Client: The target is a GntR family transcriptional regulator from Kitasatospora aureofaciens.

Target sequence: MIGFVLDGRSRVATYMQLVLQVKQALRVGLAQPGDQLPKVREVARALAINPNTVLKAYRELEHEGLAEGRPGVGTFLVGTLAGPSLQHQAELRAELVAWLDRARVAGLSRDDLSALIDTTVRAAFDAPTAVAARTTGGET

Starting minibinder: LSVDFLDEDLSEGQLRMIFYLMLHFKAQNDPEYAAILGDPDAMARAFDEFLRRYRARRRRRAQ

Computed backbone of the complex, before any changes:
């Protein structure tokens, strides 16, 4: 009874892993709109995977509006996920490095830091600040 | 990370994308690559080595 997808759903499909990694490169400014993605064959050879998997990833990026195929030329990134400028990102990174040093001196482990950062990001993006505070404190 | 499969003239941006994808895929099954992926300074050094090897290979084939 292995045909249903519980075990398959525990891992991201290879083509989607490629999509997510290209999207991460756009977010952190490693890649930008106007850049040409490597040819499907070159990526497939470098990763030792089926070229059709790479092609599927490129087609998904096109569907999401992040890439555009130009016949006879290649596939180009056309969308952006990057928010702040590279200069602002560098400034924020320096602040984060300084904060991480303080946290390490205070005795936080790598796992402690990962959990704290994840929780803080979720709180900042998933709930209204006033409602979250009231929910945790008010009712007992 | 091998550059032997890269026969085209590639921009630094294309090389960085190939390097980044290769690193992520190898890190899934190899703790040494996972450690590089988790360390920005190690990743920068690994890319510089990758790029240096690509450029040296291209010069030899162009001669």
């Amino acid at each position: 009874m292995i045909g249903f997808v519980l075990d398959g759903r525990s891992r991201v499909a290879t083509y989607m892993q490629l999509v997510l990694q290209v999207k991460q490169a756009l977010r952190v400014g490693l890649a930008q709109p106007g850049d040409q993605l490597p040819k499907v064959r070159e990526v497939a050879r470098a990763l030792a995977i089926n070229p059709n998997t790479v092609l599927k990833a490129y087609r998904e990026l096109e569907h999401e509006g992040l890439a555009e195929g130009r016949p006879g030329v290649g596939t180009f990134l056309v969308g952006t996920l990057a928010g702040p400028s590279l200069q602002h990102q560098a400034e924020l990174r320096a602040e984060l490095v300084a904060w991480l040093d303080r946290a390490r001196v205070a005795g936080l482990s790598r796992d402690d830091l990962s959990a704290l950062i994840d929780t803080t990001v979720r709180a900042a993006f998933d709930a209204p600040t006033a409602v979250a505070a009231r929910t945790t404190g008010g009712e007992t | 990370l091998s550059v032997d499969f890269l026969d085209e003239d590639l921009s630094e941006g294309q090389l960085r994308m190939i390097f980044y994808l290769m690193l992520h895929f190898k890190a899934q099954n190899d703790p040494e690559y996972a450690a590089i992926l988790g360390d920005p300074d190690a990743m920068a050094r690994a890319f510089d080595e990758f790029l240096r090897r690509y450029r040296a290979r291209r010069r030899r084939r162009a001669q």

Consultant: All structures and outcomes here are computed rather than measured, with each mutation's effect inferred from a prediction of the interface.

Client: Is L21Y expected to increase the binder's affinity for the target?

Consultant: No; a large decrease is expected. L21, in the binder's first helix, rests against the target's L18, Q21 and L47. With tyrosine, the prediction no longer settles on a bound arrangement. A bulky ring with a polar tip probably fits poorly in this mostly hydrophobic spot.

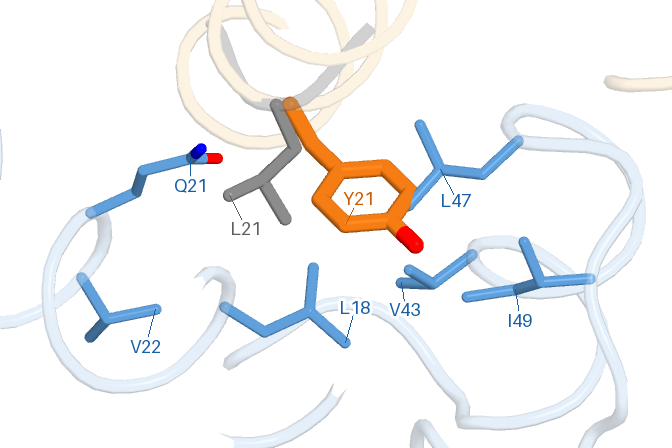
L21Y laid onto the earlier pose near target L18, Q21 and L47, with the old side chain gray, the new one orange and target residues blue. Dashes in these pictures mark polar contacts in a single prediction; the discussion ignores those that don't recur across predictions.

Client: Does F25L weaken the interaction?

Consultant: Yes, it is predicted to weaken it. Binder F25, one helical turn past L21, lies across the target's T14, L18, Q21 and L47. Leucine keeps the hydrophobic character but may not replace the contacts of the broad ring, and the binder's placement becomes uncertain.

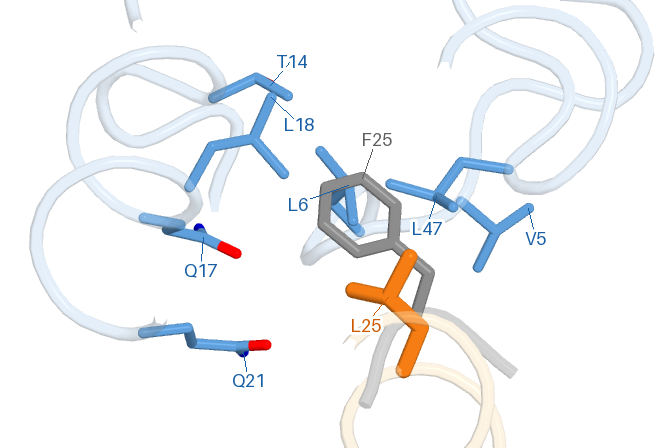
F25L among target T14, L18, Q21 and L47.

Client: Is this binder improved by L21E?

Consultant: It appears not; predicted binding worsens sharply, and no reliable complex emerges. Glutamate would put a charge beside the target's L18 and L47, where shedding its water is likely to be costly. Taken with the tyrosine result, this suggests a site suited to a medium-sized, nonpolar side chain.

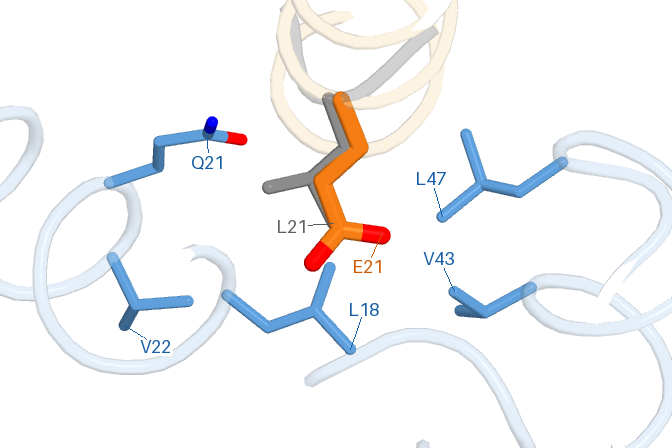
L21E laid onto the earlier pose near target L18, Q21 and L47.

Client: Evaluate the effect of F25I on affinity.

Consultant: Predicted affinity drops steeply, further than with leucine, and the docking is again uncertain. Isoleucine branches right beside the backbone, which may make it an awkward replacement for the ring against the target's L18 and L47. Hydrophobicity alone is evidently not enough at this position.

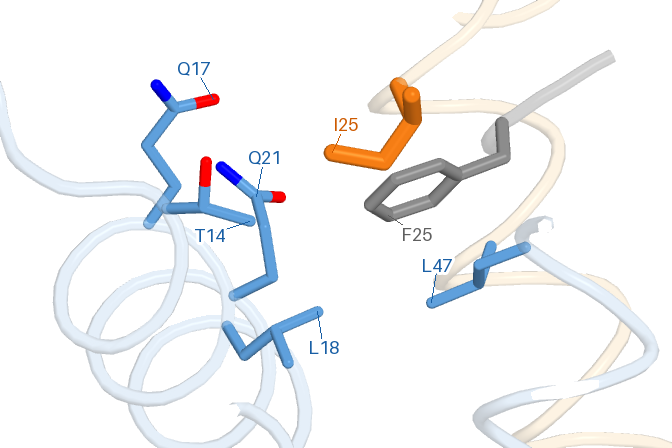
F25I near target T14, L18, Q21 and L47.

Client: Is Q14N expected to increase affinity?

Consultant: No; a large decrease is expected. Q14, early in the binder's first helix, hydrogen-bonds to the backbone of target L37 and leans on P38 in the same loop. Asparagine offers the same amide on a chain one carbon shorter, plausibly too short to reach, and no dependable binding mode remains.

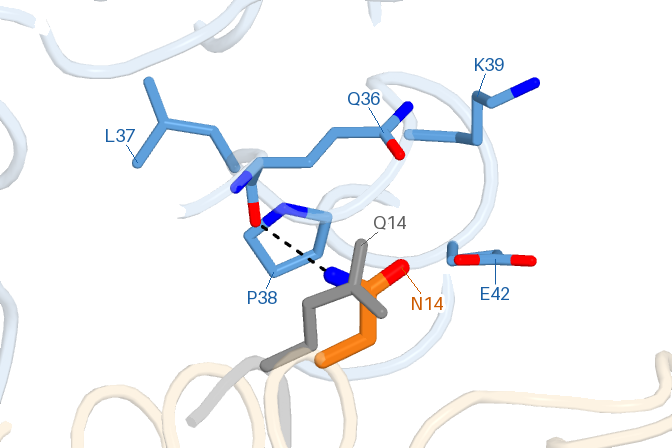
Q14N beside target Q36, L37 and P38.

Client: Does P40A weaken the interaction?

Consultant: No, the modelled interaction is essentially unaffected. P40 belongs to the binder's third helix, and neither proline nor alanine makes a lasting contact with the target in this design. Proline stays.

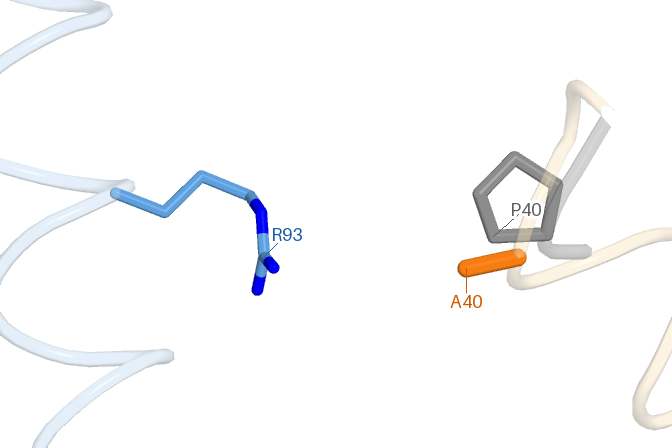
P40A with target R93.

Client: Is this binder improved by R16N?

Consultant: It appears not; predicted binding is much worse. R16, on the binder's first helix, lies against target L30 and forms no salt bridge with the target. Its long hydrocarbon stem may be what matters, since short, polar asparagine could hardly cover that leucine. The mutant has no well-defined position on the target.

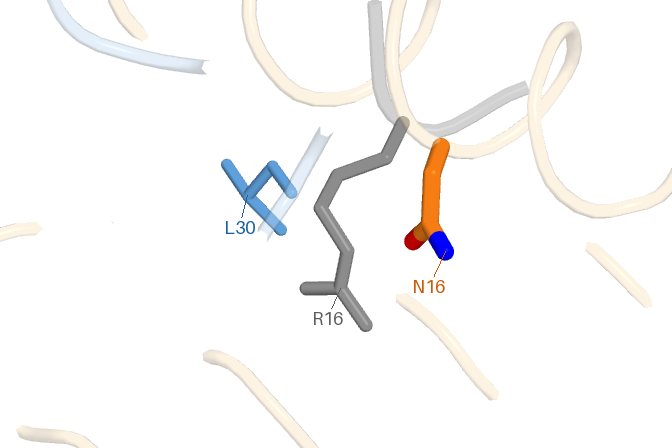
R16N beside target L30.

Client: Evaluate the effect of Q14S on affinity.

Consultant: Predicted affinity decreases, though less than with asparagine, and the bound geometry is unresolved. Serine can form hydrogen bonds, but probably cannot span the gap to the backbone of target L37 or cover P38. Both substitutions point to glutamine's reach, although the contacts do not explain why serine costs less.

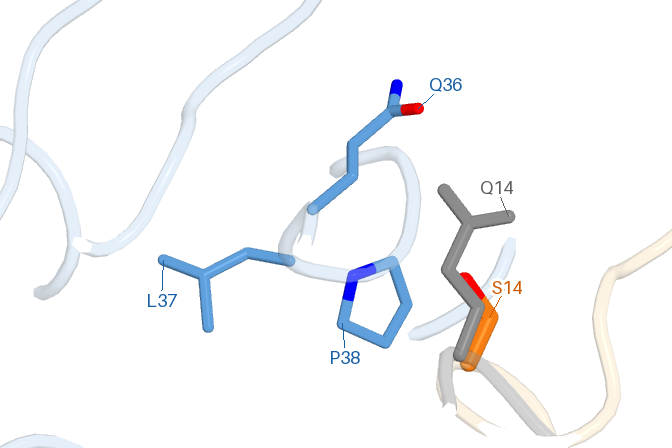
Q14S beside target Q36, L37 and P38.

Client: Is F5A expected to increase affinity?

Consultant: Yes, an increase is expected. F5, in the binder's opening loop, touches target R45 and hydrogen-bonds to it through its own backbone. Alanine keeps both contacts, so the ring seems dispensable. Elsewhere, binder Y20 loses its contact with target Q21, and nothing in these contacts clearly accounts for the gain. F5A is carried forward as the best design so far.

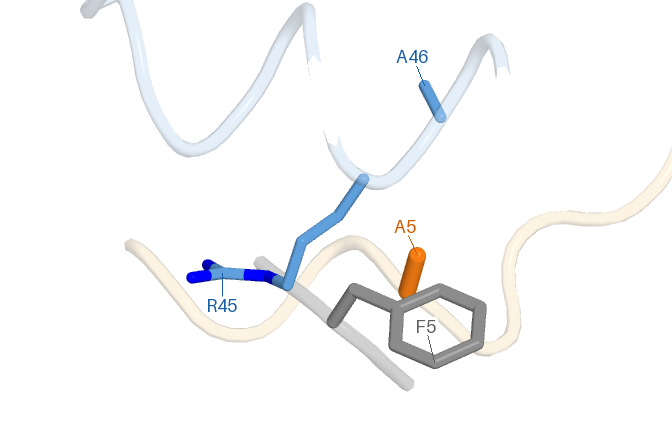
F5A next to target R45 and A46.

Client: Does M43R weaken the interaction?

Consultant: Yes, it is predicted to weaken it greatly. Position 43, in the binder's third helix, makes no persistent target contact as either methionine or arginine, yet the binder shifts on the target. The effect may be indirect, with the new charge disturbing how the binder's own helices pack.

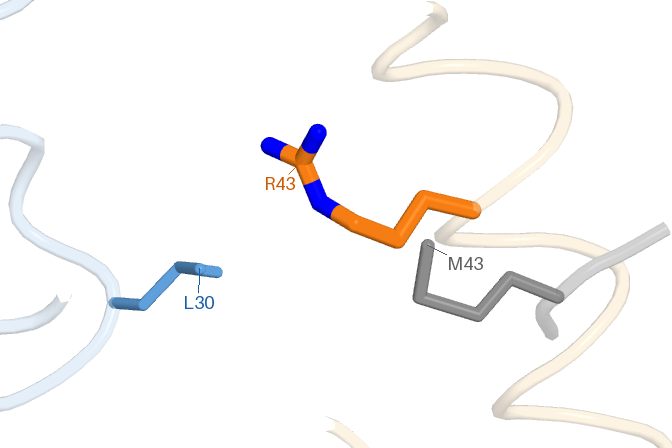
M43R with target L30.

Client: Is this binder improved by L6F?

Consultant: It appears not; predicted binding worsens. L6, in the binder's opening loop, only grazes the target's E42 and A46, whereas phenylalanine presses against A46. That firmer contact brings no benefit, perhaps because the loop must adjust to hold the ring.

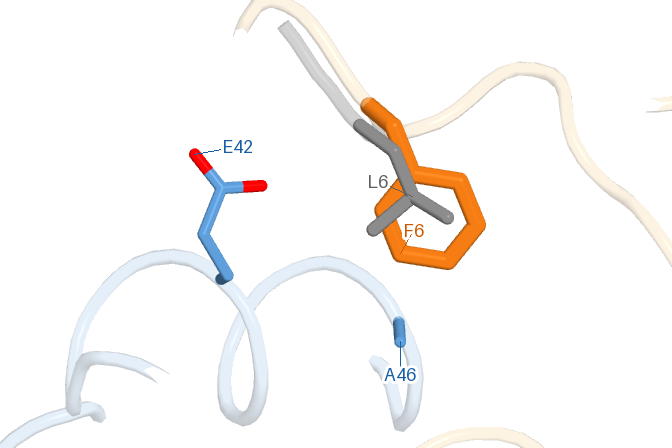
L6F near target E42 and A46.

Client: Evaluate the effect of E8W on affinity.

Consultant: Predicted affinity falls sharply. In the best design so far, E8 of the binder's opening loop forms a salt bridge with target R41 while lying against the like-charged E42. Tryptophan removes the charge and brings a large ring to this polar patch, which probably suits it poorly. The complex can no longer be modelled with confidence.

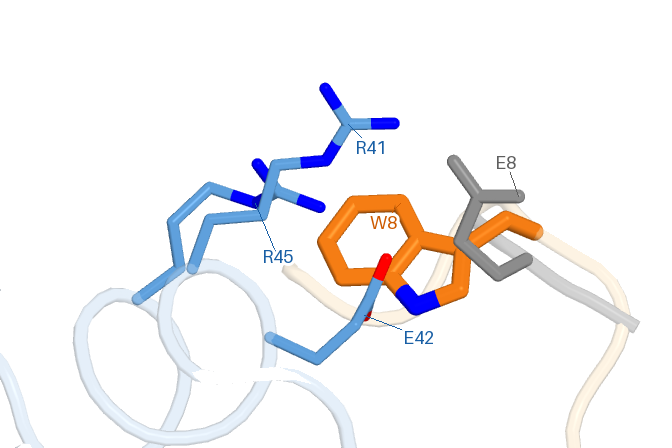
E8W laid onto the earlier pose near target R41, E42 and R45.

Client: Is E8R expected to increase affinity?

Consultant: No; a decrease is expected. Arginine could in principle pair with target E42, but it holds no stable contact with the target, and the bridge to R41 is gone. Binder Y20 regains its contact with target Q21, without making up the loss. The nearby target R41 and R45 may favor an acid here despite E42.

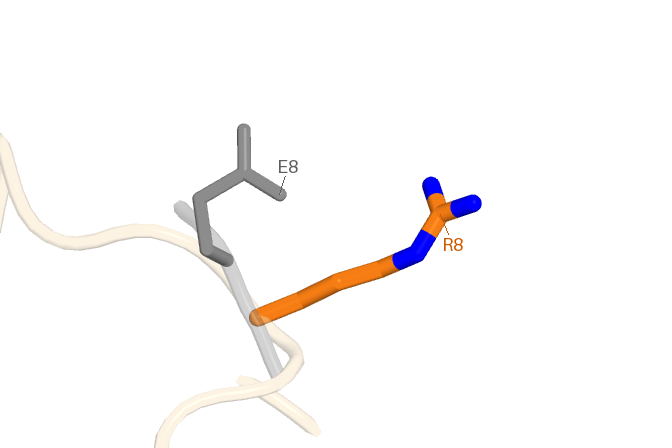
E8R with the old binder laid onto the new pose, and no target residue close enough to be drawn.

Client: Does Q28E weaken the interaction?

Consultant: No, the predicted interaction is about the same. Q28, late in the binder's first helix, hydrogen-bonds to target Q17, which glutamate merely brushes. Meanwhile, the backbone of binder E8 gains a hydrogen bond to target E42. Either the changes offset each other or the original bond matters little. Glutamine stays.

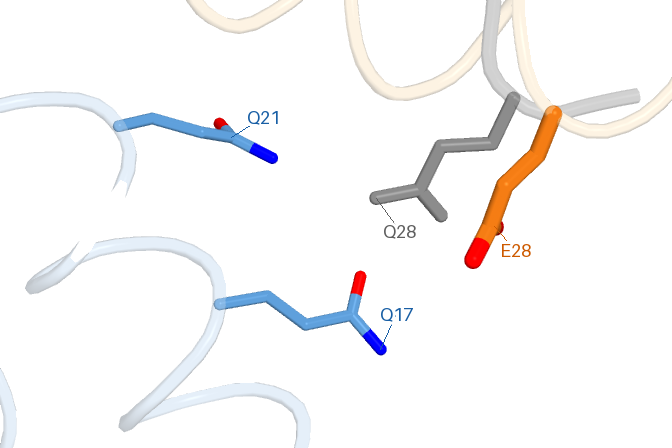
Q28E near target Q17 and Q21.

Client: Is this binder improved by H24N?

Consultant: It appears so, and the predicted gain is large. H24, in the binder's first helix, sits against target Q21, and asparagine does the same. A small amide may fit beside that glutamine more comfortably than an imidazole ring, but no new contact explains the size of the gain. The best design so far is now F5A/H24N.

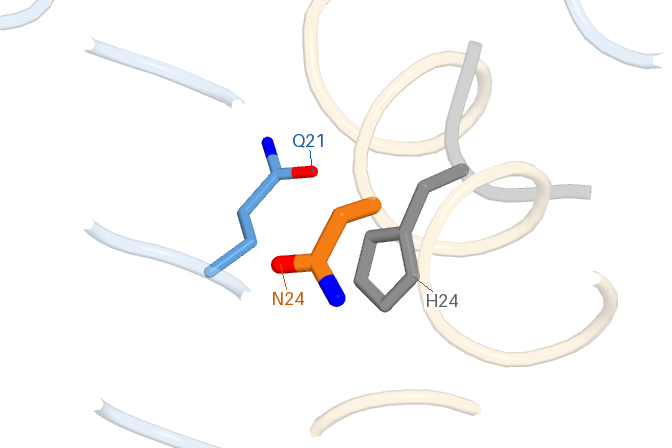
H24N beside target Q21.

Client: Evaluate the effect of F25Q on affinity.

Consultant: Predicted affinity increases. The binder gives up the ring's contacts with target T14, L18 and Q21, but glutamine still touches L47 and adds a hydrogen bond to its backbone. Leucine and isoleucine cannot make that bond with their side chains, which may explain the contrast, though they were tried before F5A/H24N was present. The best design so far becomes F5A/H24N/F25Q.

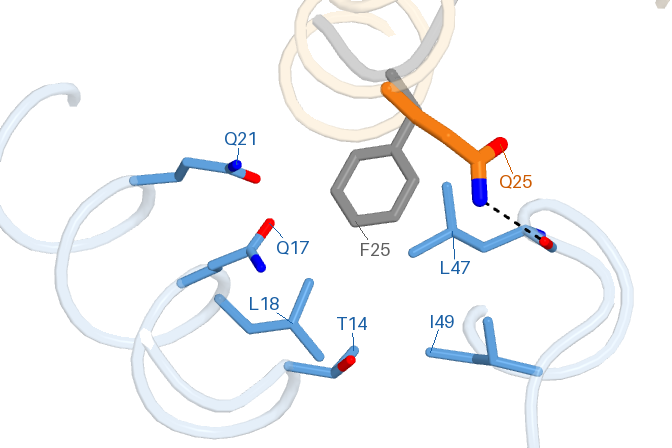
F25Q near target L18, Q21, L47 and I49.

Client: Is A5Q expected to increase affinity?

Consultant: No; no change is expected. Glutamine touches both R45 and A46 on the target, but the backbone hydrogen bond that alanine made to R45 disappears, as does the one from binder D7 to target E42. Binder P40 picks up a contact with target L86. Added packing may balance the lost bonds, and alanine stays.

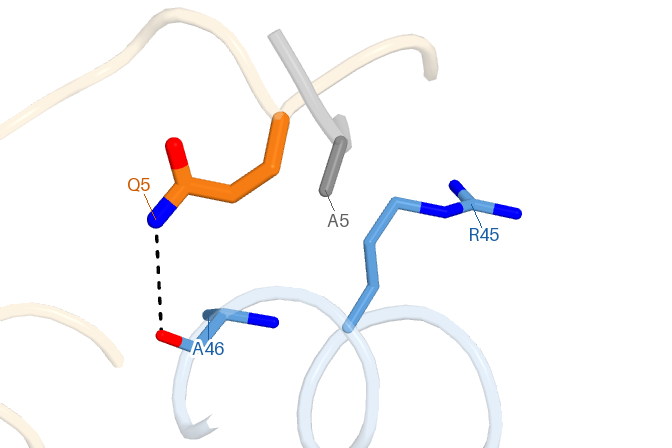
A5Q next to target R45 and A46.

Client: Does M22Q weaken the interaction?

Consultant: No, it is predicted to be essentially unaffected. M22, in the binder's first helix, rests on the target's A46 and L47. Glutamine keeps the L47 contact and hydrogen-bonds to the backbone of A46, while binder P40 meets target L86. However, binder D7 loses both its salt bridge to target R45 and its backbone bond to E42. The trade looks even, so methionine stays.

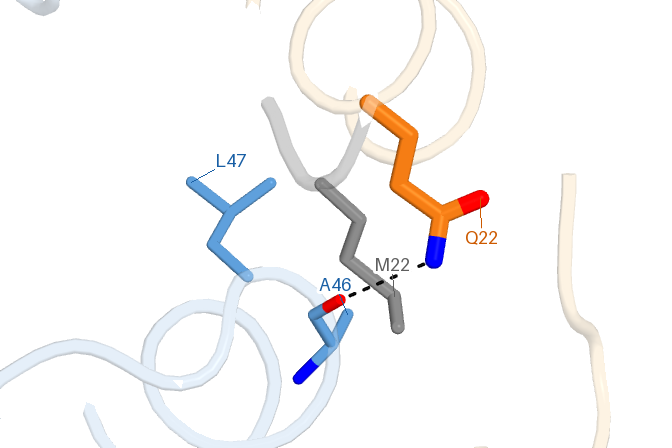
M22Q beside target A46 and L47.

Client: Is this binder improved by A56E?

Consultant: It appears not; predicted binding is about the same. Position 56 lies far along the binder's third helix, where neither alanine nor glutamate engages the target. The added charge presumably has little to act on at the interface, and it is not kept.

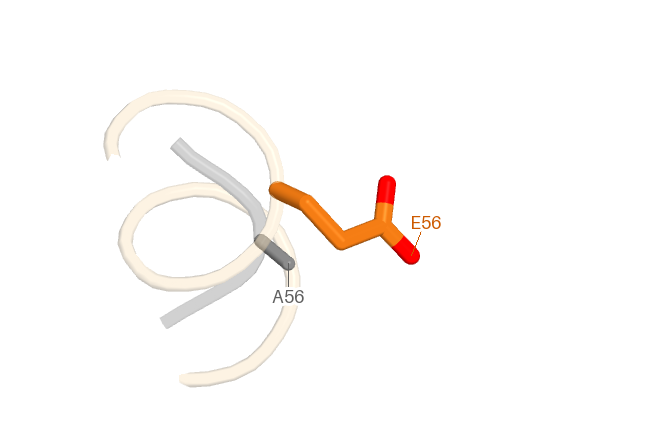
A56E, with no target residue close enough to be drawn.

Client: Which design is best overall?

Consultant: F5A/H24N/F25Q, which has a confidently modelled interface and is predicted to bind far better than the starting design.

Final sequence: LSVDALDEDLSEGQLRMIFYLMLNQKAQNDPEYAAILGDPDAMARAFDEFLRRYRARRRRRAQ

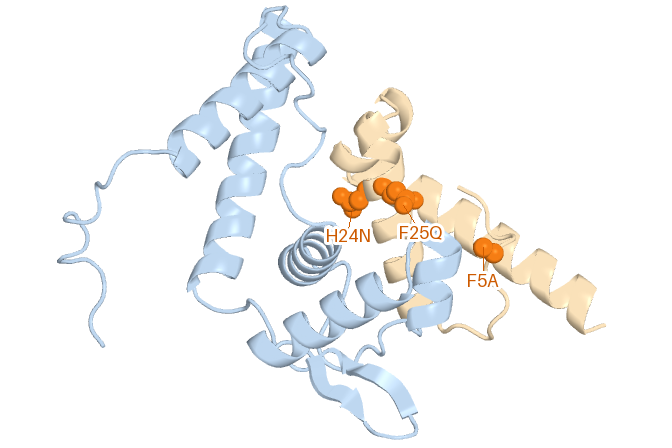
The whole final complex, with the target pale blue, the binder pale orange and the side chains of F5A/H24N/F25Q as orange spheres.

Client: What does this target want from a binder?

Consultant: The predictions favor an interface carried by the binder's first helix. They favor leucine at 21, against target Q21 and L47, glutamine at 14 to reach the backbone of target L37, and the long arginine at 16 over target L30. Binder M17, I18 and Y20 add packing around target V22, A25, L30 and P38, though they were never varied.

Further along, amides are favored: asparagine at 24 beside target Q21, and glutamine at 25 bonding to the backbone of target L47. Position 22 accepts methionine or glutamine, and 28 accepts glutamine or glutamate. In the opening loop, the predictions favor alanine or glutamine over phenylalanine at 5, and an acid at 8, with D7 pairing with target R45.

They argue against shortening the side chains at 14 or 16, tyrosine or glutamate at 21, leucine or isoleucine at 25, an aromatic ring at 6 or 8, and arginine at 8 or 43, even though 43 has no lasting contact with the target.